# Design review: a helical minibinder against an anti-sigma factor antagonist

A loop tyrosine marks one end of this site on a bacterial anti-sigma factor antagonist, with neighbouring helices presenting a mix of hydrophobic and basic side chains. The structures and binding effects below were all computed, and only experiment could confirm them.

Target: MEIDFRTEGATLVAIVRGRMDTVNTPAFEKAVTGAIEPETTVLAFDLSGLNYICSAGLRVFLSTGKTLKSRGGQLLLAESGGPVRKVFQISGFFTLFKHFDTLDAALAQA

Starting 75-residue binder: DDRFEEAFFEFIDGLLDAFDAFDEYFERRIRELRERPLPPEEIEELEEELFEERLEAFRRYNRRNQRIMIAAILA

The binder's first helix ran from the target's Leu96 and Leu62, past Ser55, to Thr22 and Tyr52. Its second helix met target Tyr52 and Ile90. Substitutions always refer to the binder, and each variant was compared with the parent, the best design at that point.

## The tyrosine loop and the central helix

Predicted engagement of the target by p.Glu27Ala + p.Arg59Lys waned sharply, and no reliable bound model emerged. Binder Glu27 had hydrogen-bonded to target Tyr52 and to Thr22's side chain and backbone. Alanine cannot supply those bonds, a plausible cause, although the lysine's effect was not separated.

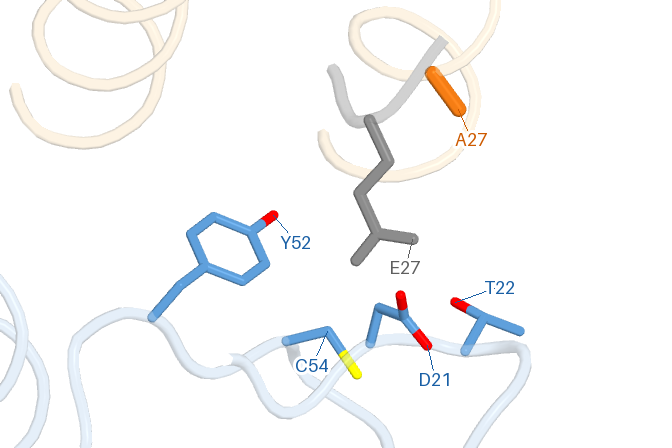
The p.Glu27Ala site beside target Asp21, Thr22 and Tyr52, with the old side chain gray, the new one orange and target residues blue. Each close-up shows one of several predicted models, with close polar atoms joined by dashes; a bond that most other predictions lack is treated as absent in the text.

With p.Leu15Met + p.Leu16Ile + p.Arg54Ala, modelled binding suffered badly, leaving the pose uncertain. Binder Leu16 had rested against target Ser55, Leu58 and Arg59, and Leu15 against Ser91. Binder Arg54 had touched target Tyr52 and bonded to Ile53's backbone. Reshaping the leucines or removing that donor could each have been costly.

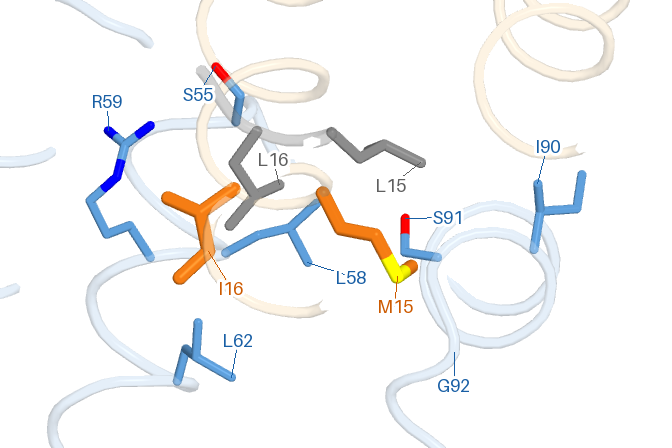
The p.Leu16Ile and p.Leu15Met sites near target Leu58, Arg59 and Ser91, with the variant laid onto the parent's pose.

## The hydrophobic patch and the Thr22 loop

The set p.Phe9Trp + p.Arg59Lys underperformed the parent in prediction. Binder Phe9 had reached target Leu62, Lys66, Lys69, Leu96 and Phe97. Tryptophan lost Lys69 and Phe97, suggesting that the larger ring fitted less well, while the new lysine kept the contact with target Ile90.

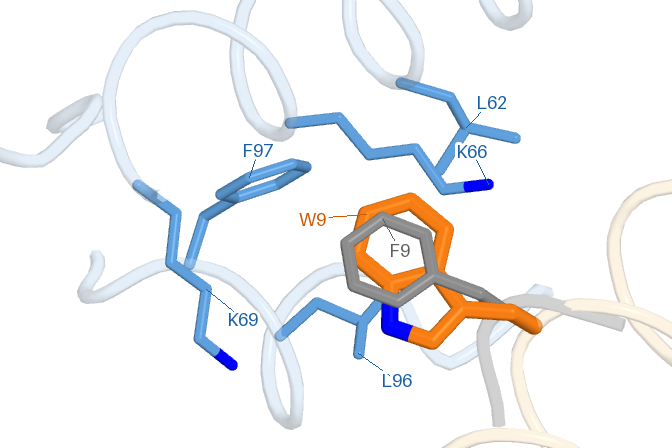
The p.Phe9Trp site among target Leu62, Lys66, Leu96 and Phe97.

For p.Phe9Tyr + p.Arg54Glu, the computed verdict was strongly destabilizing for binding. Tyrosine kept most of the phenylalanine's contacts. Glutamate bonded to target Tyr52 but gave up the bond to Ile53's backbone, making it the likelier culprit.

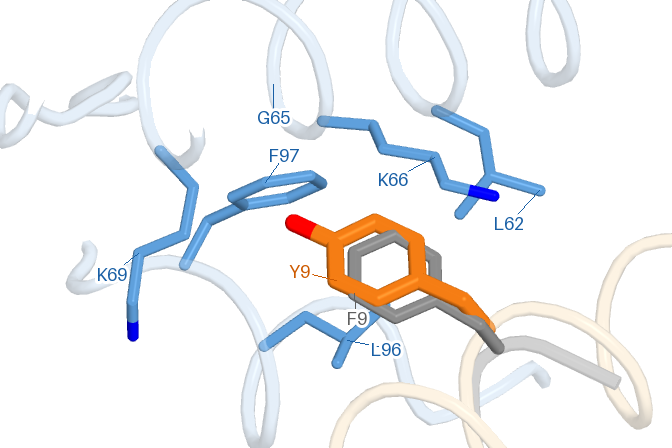
The p.Phe9Tyr site among target Leu62, Lys66, Leu96 and Phe97.

The p.Glu27Asp + p.Leu55Phe variant was expected to bind far worse. The shorter aspartate kept its hydrogen bonds but no longer packed against target Tyr52, and neither did binder Phe26. Phenylalanine retained the leucine's partners, target Lys86 and Ile90. A loosened grip on the tyrosine may have contributed.

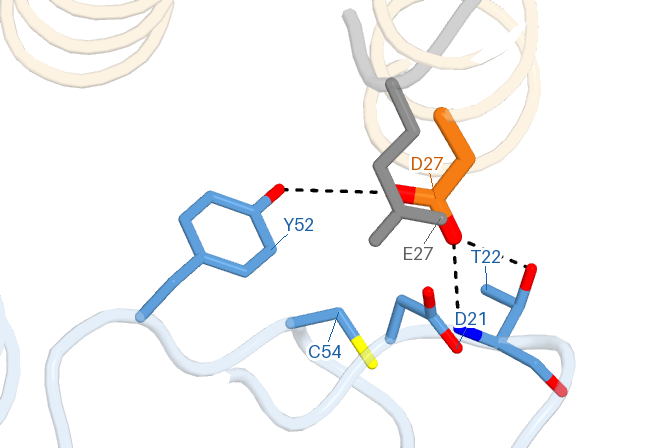
The p.Glu27Asp site beside target Asp21, Thr22 and Tyr52.

## Around Ser55 and Ile90

Modelled engagement by p.Asp23Leu + p.Glu52Gln fell steeply, with no dependable placement. Binder Asp23 had bonded to the side chain and backbone of target Ser55, at the start of a helix, where a carboxylate suits exposed amides. Leucine offers no such acceptor. Binder Glu52 had lacked steady contacts, so suspicion fell on position 23.

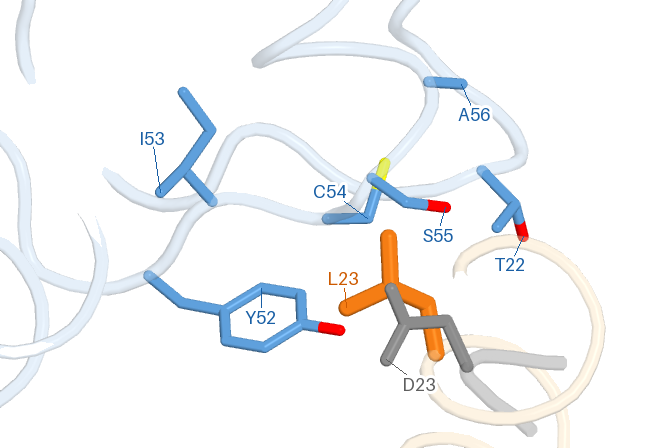
The p.Asp23Leu site near target Cys54 and Ser55, with the variant laid onto the parent's pose.

As for p.Leu15His + p.Arg59Gln, predicted binding suffered. The more polar histidine only grazed target Ser91, where leucine had packed, perhaps explaining the decline. Glutamine still met target Ile90, and new contacts there from binder Phe58 and Asn62 did not compensate.

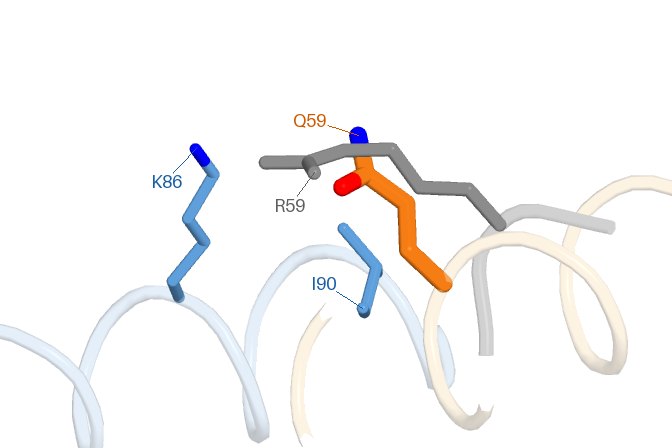
The p.Arg59Gln site beside target Lys86 and Ile90.

## Along the first helix

The set p.Phe8Ser + p.Phe9Asp + p.Glu24Tyr fell short of the parent computationally. Serine lost target Thr95 and Leu96, aspartate kept only Lys66, and tyrosine merely brushed Thr22. Removing both rings probably left the hydrophobic patch poorly covered.

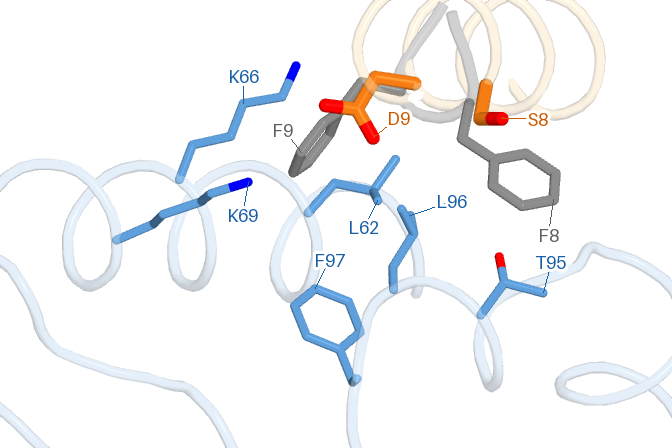
The p.Phe9Asp and p.Phe8Ser sites near target Leu62, Lys66, Thr95 and Leu96.

The combination p.Leu16Phe + p.Phe26Gly + p.Arg54Tyr was predicted to destabilize binding severely and yielded no trustworthy pose. It enlarged a central side chain and replaced two partners of target Tyr52, one with helix-weakening glycine. Any of these could have been responsible.

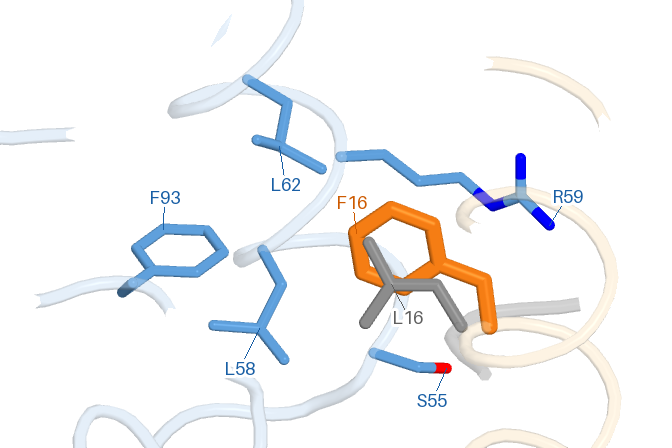
The p.Leu16Phe site among target Ser55, Leu58, Arg59 and Phe93.

The p.Asp13Phe + p.Glu27His + p.Glu52Trp variant probably bound far worse, by computation, and could not be placed reliably. It removed the carboxylate that had paired with target Arg59 and the one that had bonded to Thr22 and Tyr52. Histidine may have been unable to reproduce the latter network.

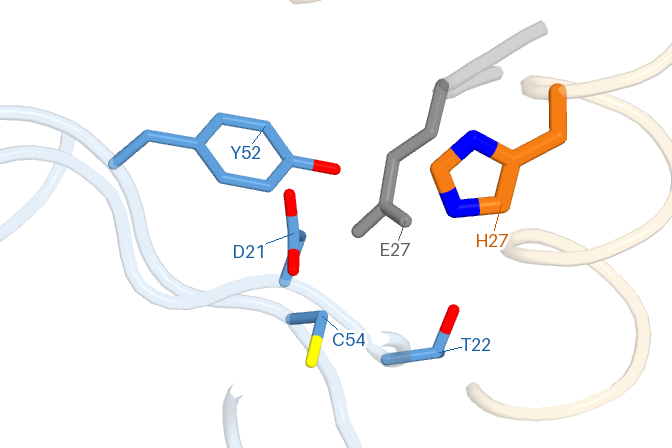
The p.Glu27His site beside target Asp21, Thr22 and Tyr52.

Predicted engagement by p.Glu5Leu + p.Asp13Glu persisted essentially unchanged. Salt bridges to target Lys69 and Arg59 disappeared, while Glu13 met target Leu62 and binder Glu52 paired with target Lys86. The old bridges were apparently dispensable or compensated. The parent was retained.

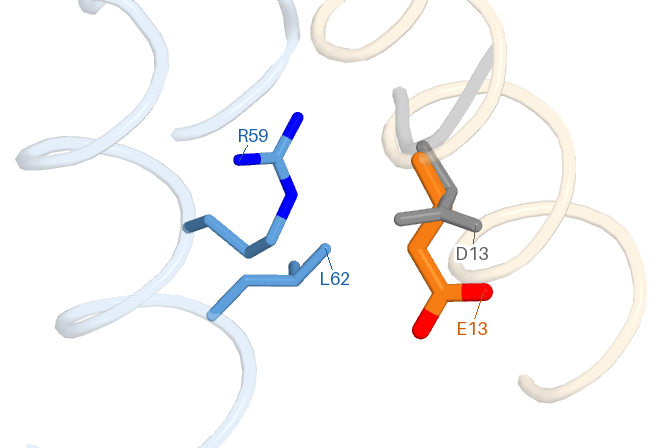
The p.Asp13Glu site beside target Arg59 and Leu62.

With p.Ile12Phe + p.Leu55Asp, computed binding declined. Phenylalanine added target Ser91 to the isoleucine's contacts, but aspartate lost target Lys86 and placed a charge against hydrophobic Ile90. Binder Asp20 also lost its bond to target Ser55, and Asp13 its bridge to Arg59. The extra packing seemingly did not offset these losses.

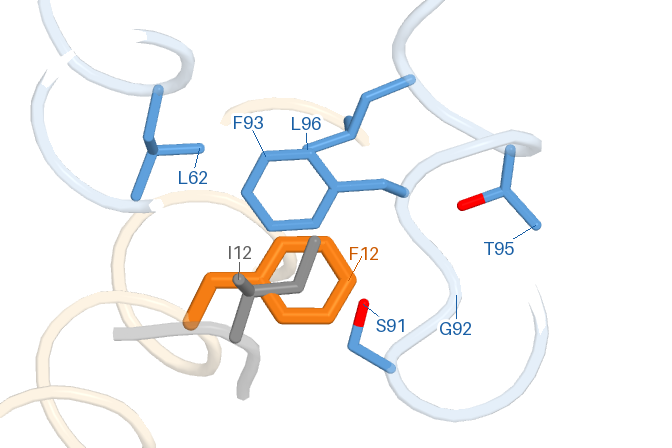
The p.Ile12Phe site among target Leu62, Ser91, Phe93 and Leu96.

## The basic residues Arg59 and Lys86

The set p.Leu15Phe + p.Asp17Lys outperformed the parent in prediction and replaced it. Phenylalanine stayed against target Ser91, and lysine lay along target Arg59, whose bridges to binder positions 13 and 17 vanished. Binder Leu16 gained target Phe93 and a backbone bond to Ser55, which binder Phe19 now touched too. Closer central seating may have outweighed the lost charge pairs, but neither substitution was tested alone.

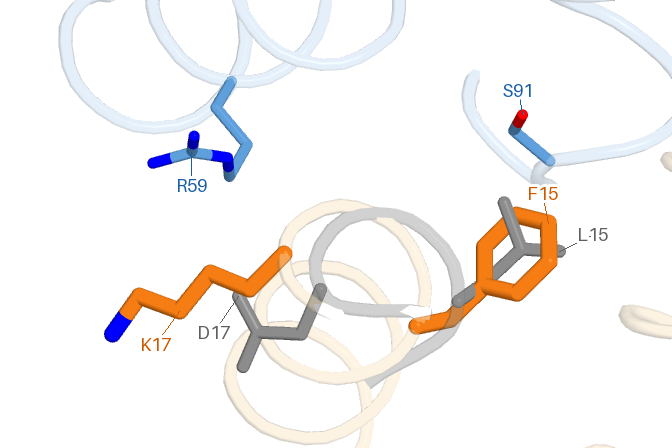
The p.Asp17Lys and p.Leu15Phe sites beside target Arg59 and Ser91.

For p.Asp13Glu + p.Arg59Glu, the modelled verdict was stabilizing for binding, and both were carried forward. Binder Arg59 had sat near the like charge of target Lys86. Glutamate removed that pairing while keeping the Ile90 contact, and Glu13 only skimmed target Arg59 and Leu62. Relief of repulsion was the likeliest explanation.

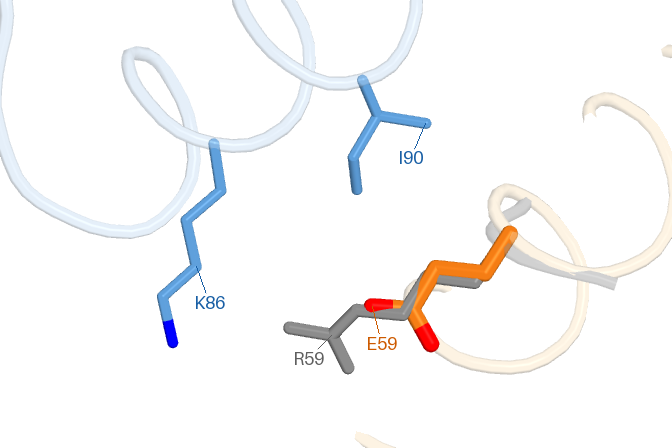
The p.Arg59Glu site beside target Lys86 and Ile90.

## The Leu96 patch and the second helix

The p.Phe8Tyr + p.Leu33Ala + p.Pro37Gly variant was expected to bind much worse. Tyrosine kept target Thr95 and Leu96, and the other positions had no steady contacts. Yet binder Leu16 and Asp20 lost bonds to target Ser55, and Phe19 lost its packing there. The substitutions at 33 and 37 may have loosened the binder's fold.

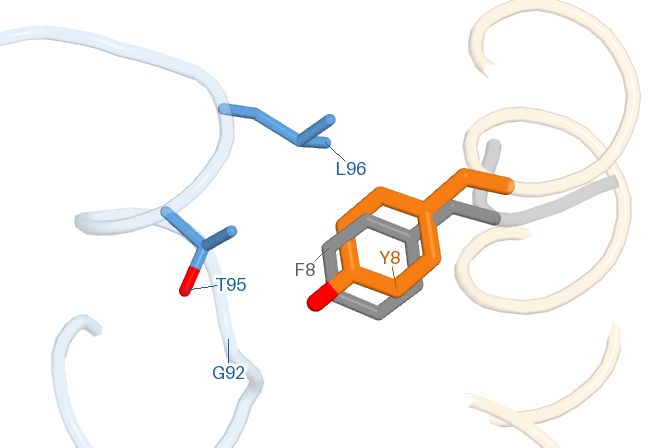
The p.Phe8Tyr site near target Gly92, Thr95 and Leu96.

Modelled engagement by p.Ile12Val + p.Pro39Ser + p.Asn62Phe stayed about level, so the parent remained. The smaller valine lost target Gly92 and Leu96. Phenylalanine traded a bond to target Ile90's backbone for packing against both Ile90 and Ser91, and the loop serine made no steady contact. Gains and losses may have cancelled.

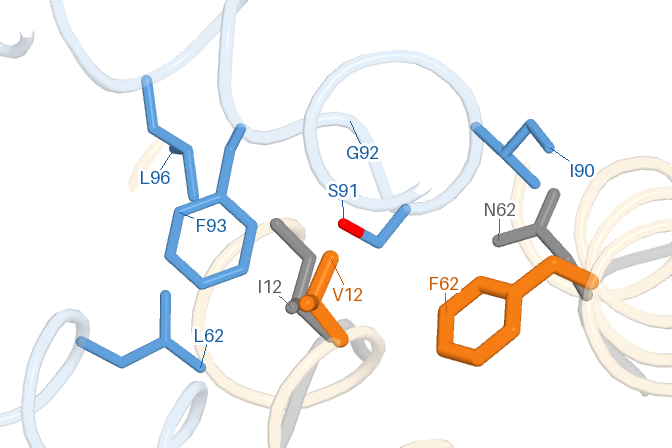
The p.Ile12Val and p.Asn62Phe sites near target Leu62, Ile90, Ser91 and Leu96.

On p.Phe9Ile + p.Phe51Glu, predicted binding suffered. Isoleucine held only target Lys66 and Leu96, and glutamate abandoned the phenylalanine's contact with target Tyr52. Aromatic cover thinned at both ends of the site, a reasonable explanation.

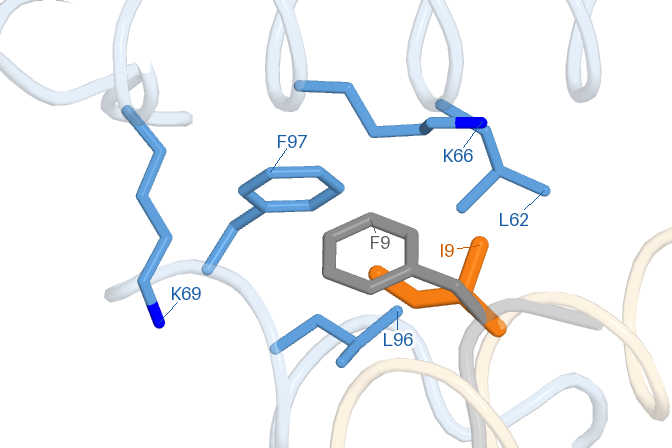
The p.Phe9Ile site among target Leu62, Lys66, Leu96 and Phe97.

## The two ends of the site

The set p.Lys17Asp + p.Glu27Asp trailed the parent by a wide computed margin. Asp17 restored its bridge to target Arg59, but Asp27 had no steady contacts, binder Phe26 left target Tyr52, and binder Leu16 lost target Phe93. Both variants carrying Asp27 fared badly, suggesting that glutamate's reach mattered.

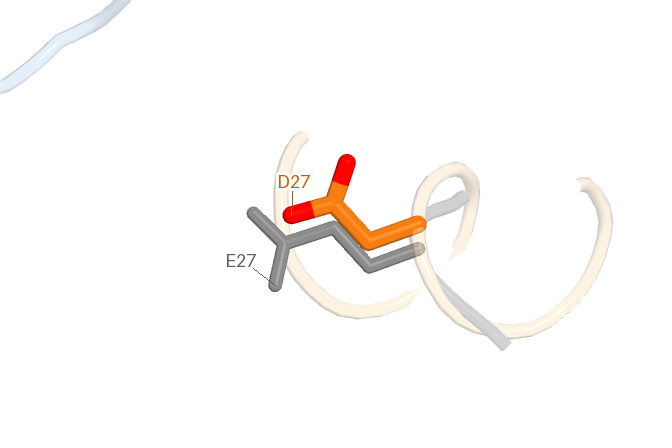
The p.Glu27Asp site, with the old binder laid onto the new pose and no target residue close enough to draw.

For p.Phe8Tyr + p.Asn62Phe + p.Met69Phe, the predicted verdict was stabilizing for binding, and all were kept. Binder Phe62 again covered target Ile90 and Ser91, this time with Ile12 retained. Tyr8 touched only target Leu96, which Ile12 no longer reached, and Phe69 made no steady contact. Phe62's packing may have helped, but the contacts did not fully explain the gain.

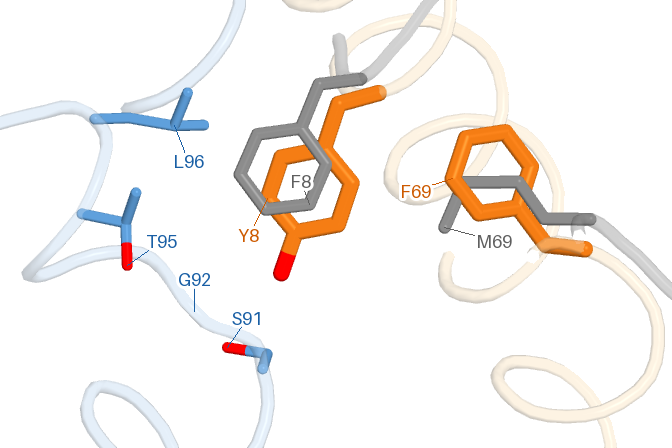
The p.Phe8Tyr and p.Met69Phe sites, with target Ser91, Gly92, Thr95 and Leu96.

## What the target wants

The best design carried p.Phe8Tyr + p.Asp13Glu + p.Leu15Phe + p.Asp17Lys + p.Arg59Glu + p.Asn62Phe + p.Met69Phe. Its interface was confidently modelled, and its predicted binding far exceeded the starting binder's.

Final binder: DDRFEEAYFEFIEGFLKAFDAFDEYFERRIRELRERPLPPEEIEELEEELFEERLEAFERYFRRNQRIFIAAILA

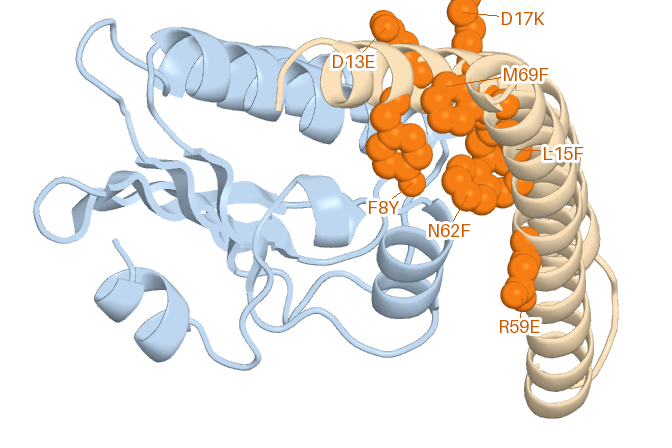
The final complex, with the target pale blue, the binder pale orange and side chains differing from the start as orange spheres.

The predictions favored a polar anchor on the binder: Glu27 reaching target Thr22 and Tyr52, Asp20 and Asp23 bonding to Ser55, and Arg54 donating to Ile53's backbone. Around it they favored hydrophobic cover, with binder Phe26 and Phe51 on target Tyr52, Leu16 on Leu58 and Phe93, and Phe9 across Leu62, Leu96 and Phe97. Near target Ile90 and Ser91, binder Phe58 and Phe62 supplied aromatic packing, and an acid at binder position 59 appeared to suit the nearby Lys86.

They disfavored variants that shortened Glu27, replaced Asp23, Arg54, Leu16 or Phe9, or altered Leu33 and Pro37 together, whereas outlying salt bridges looked negotiable. Because every variant combined substitutions, each single-position preference remained an inference.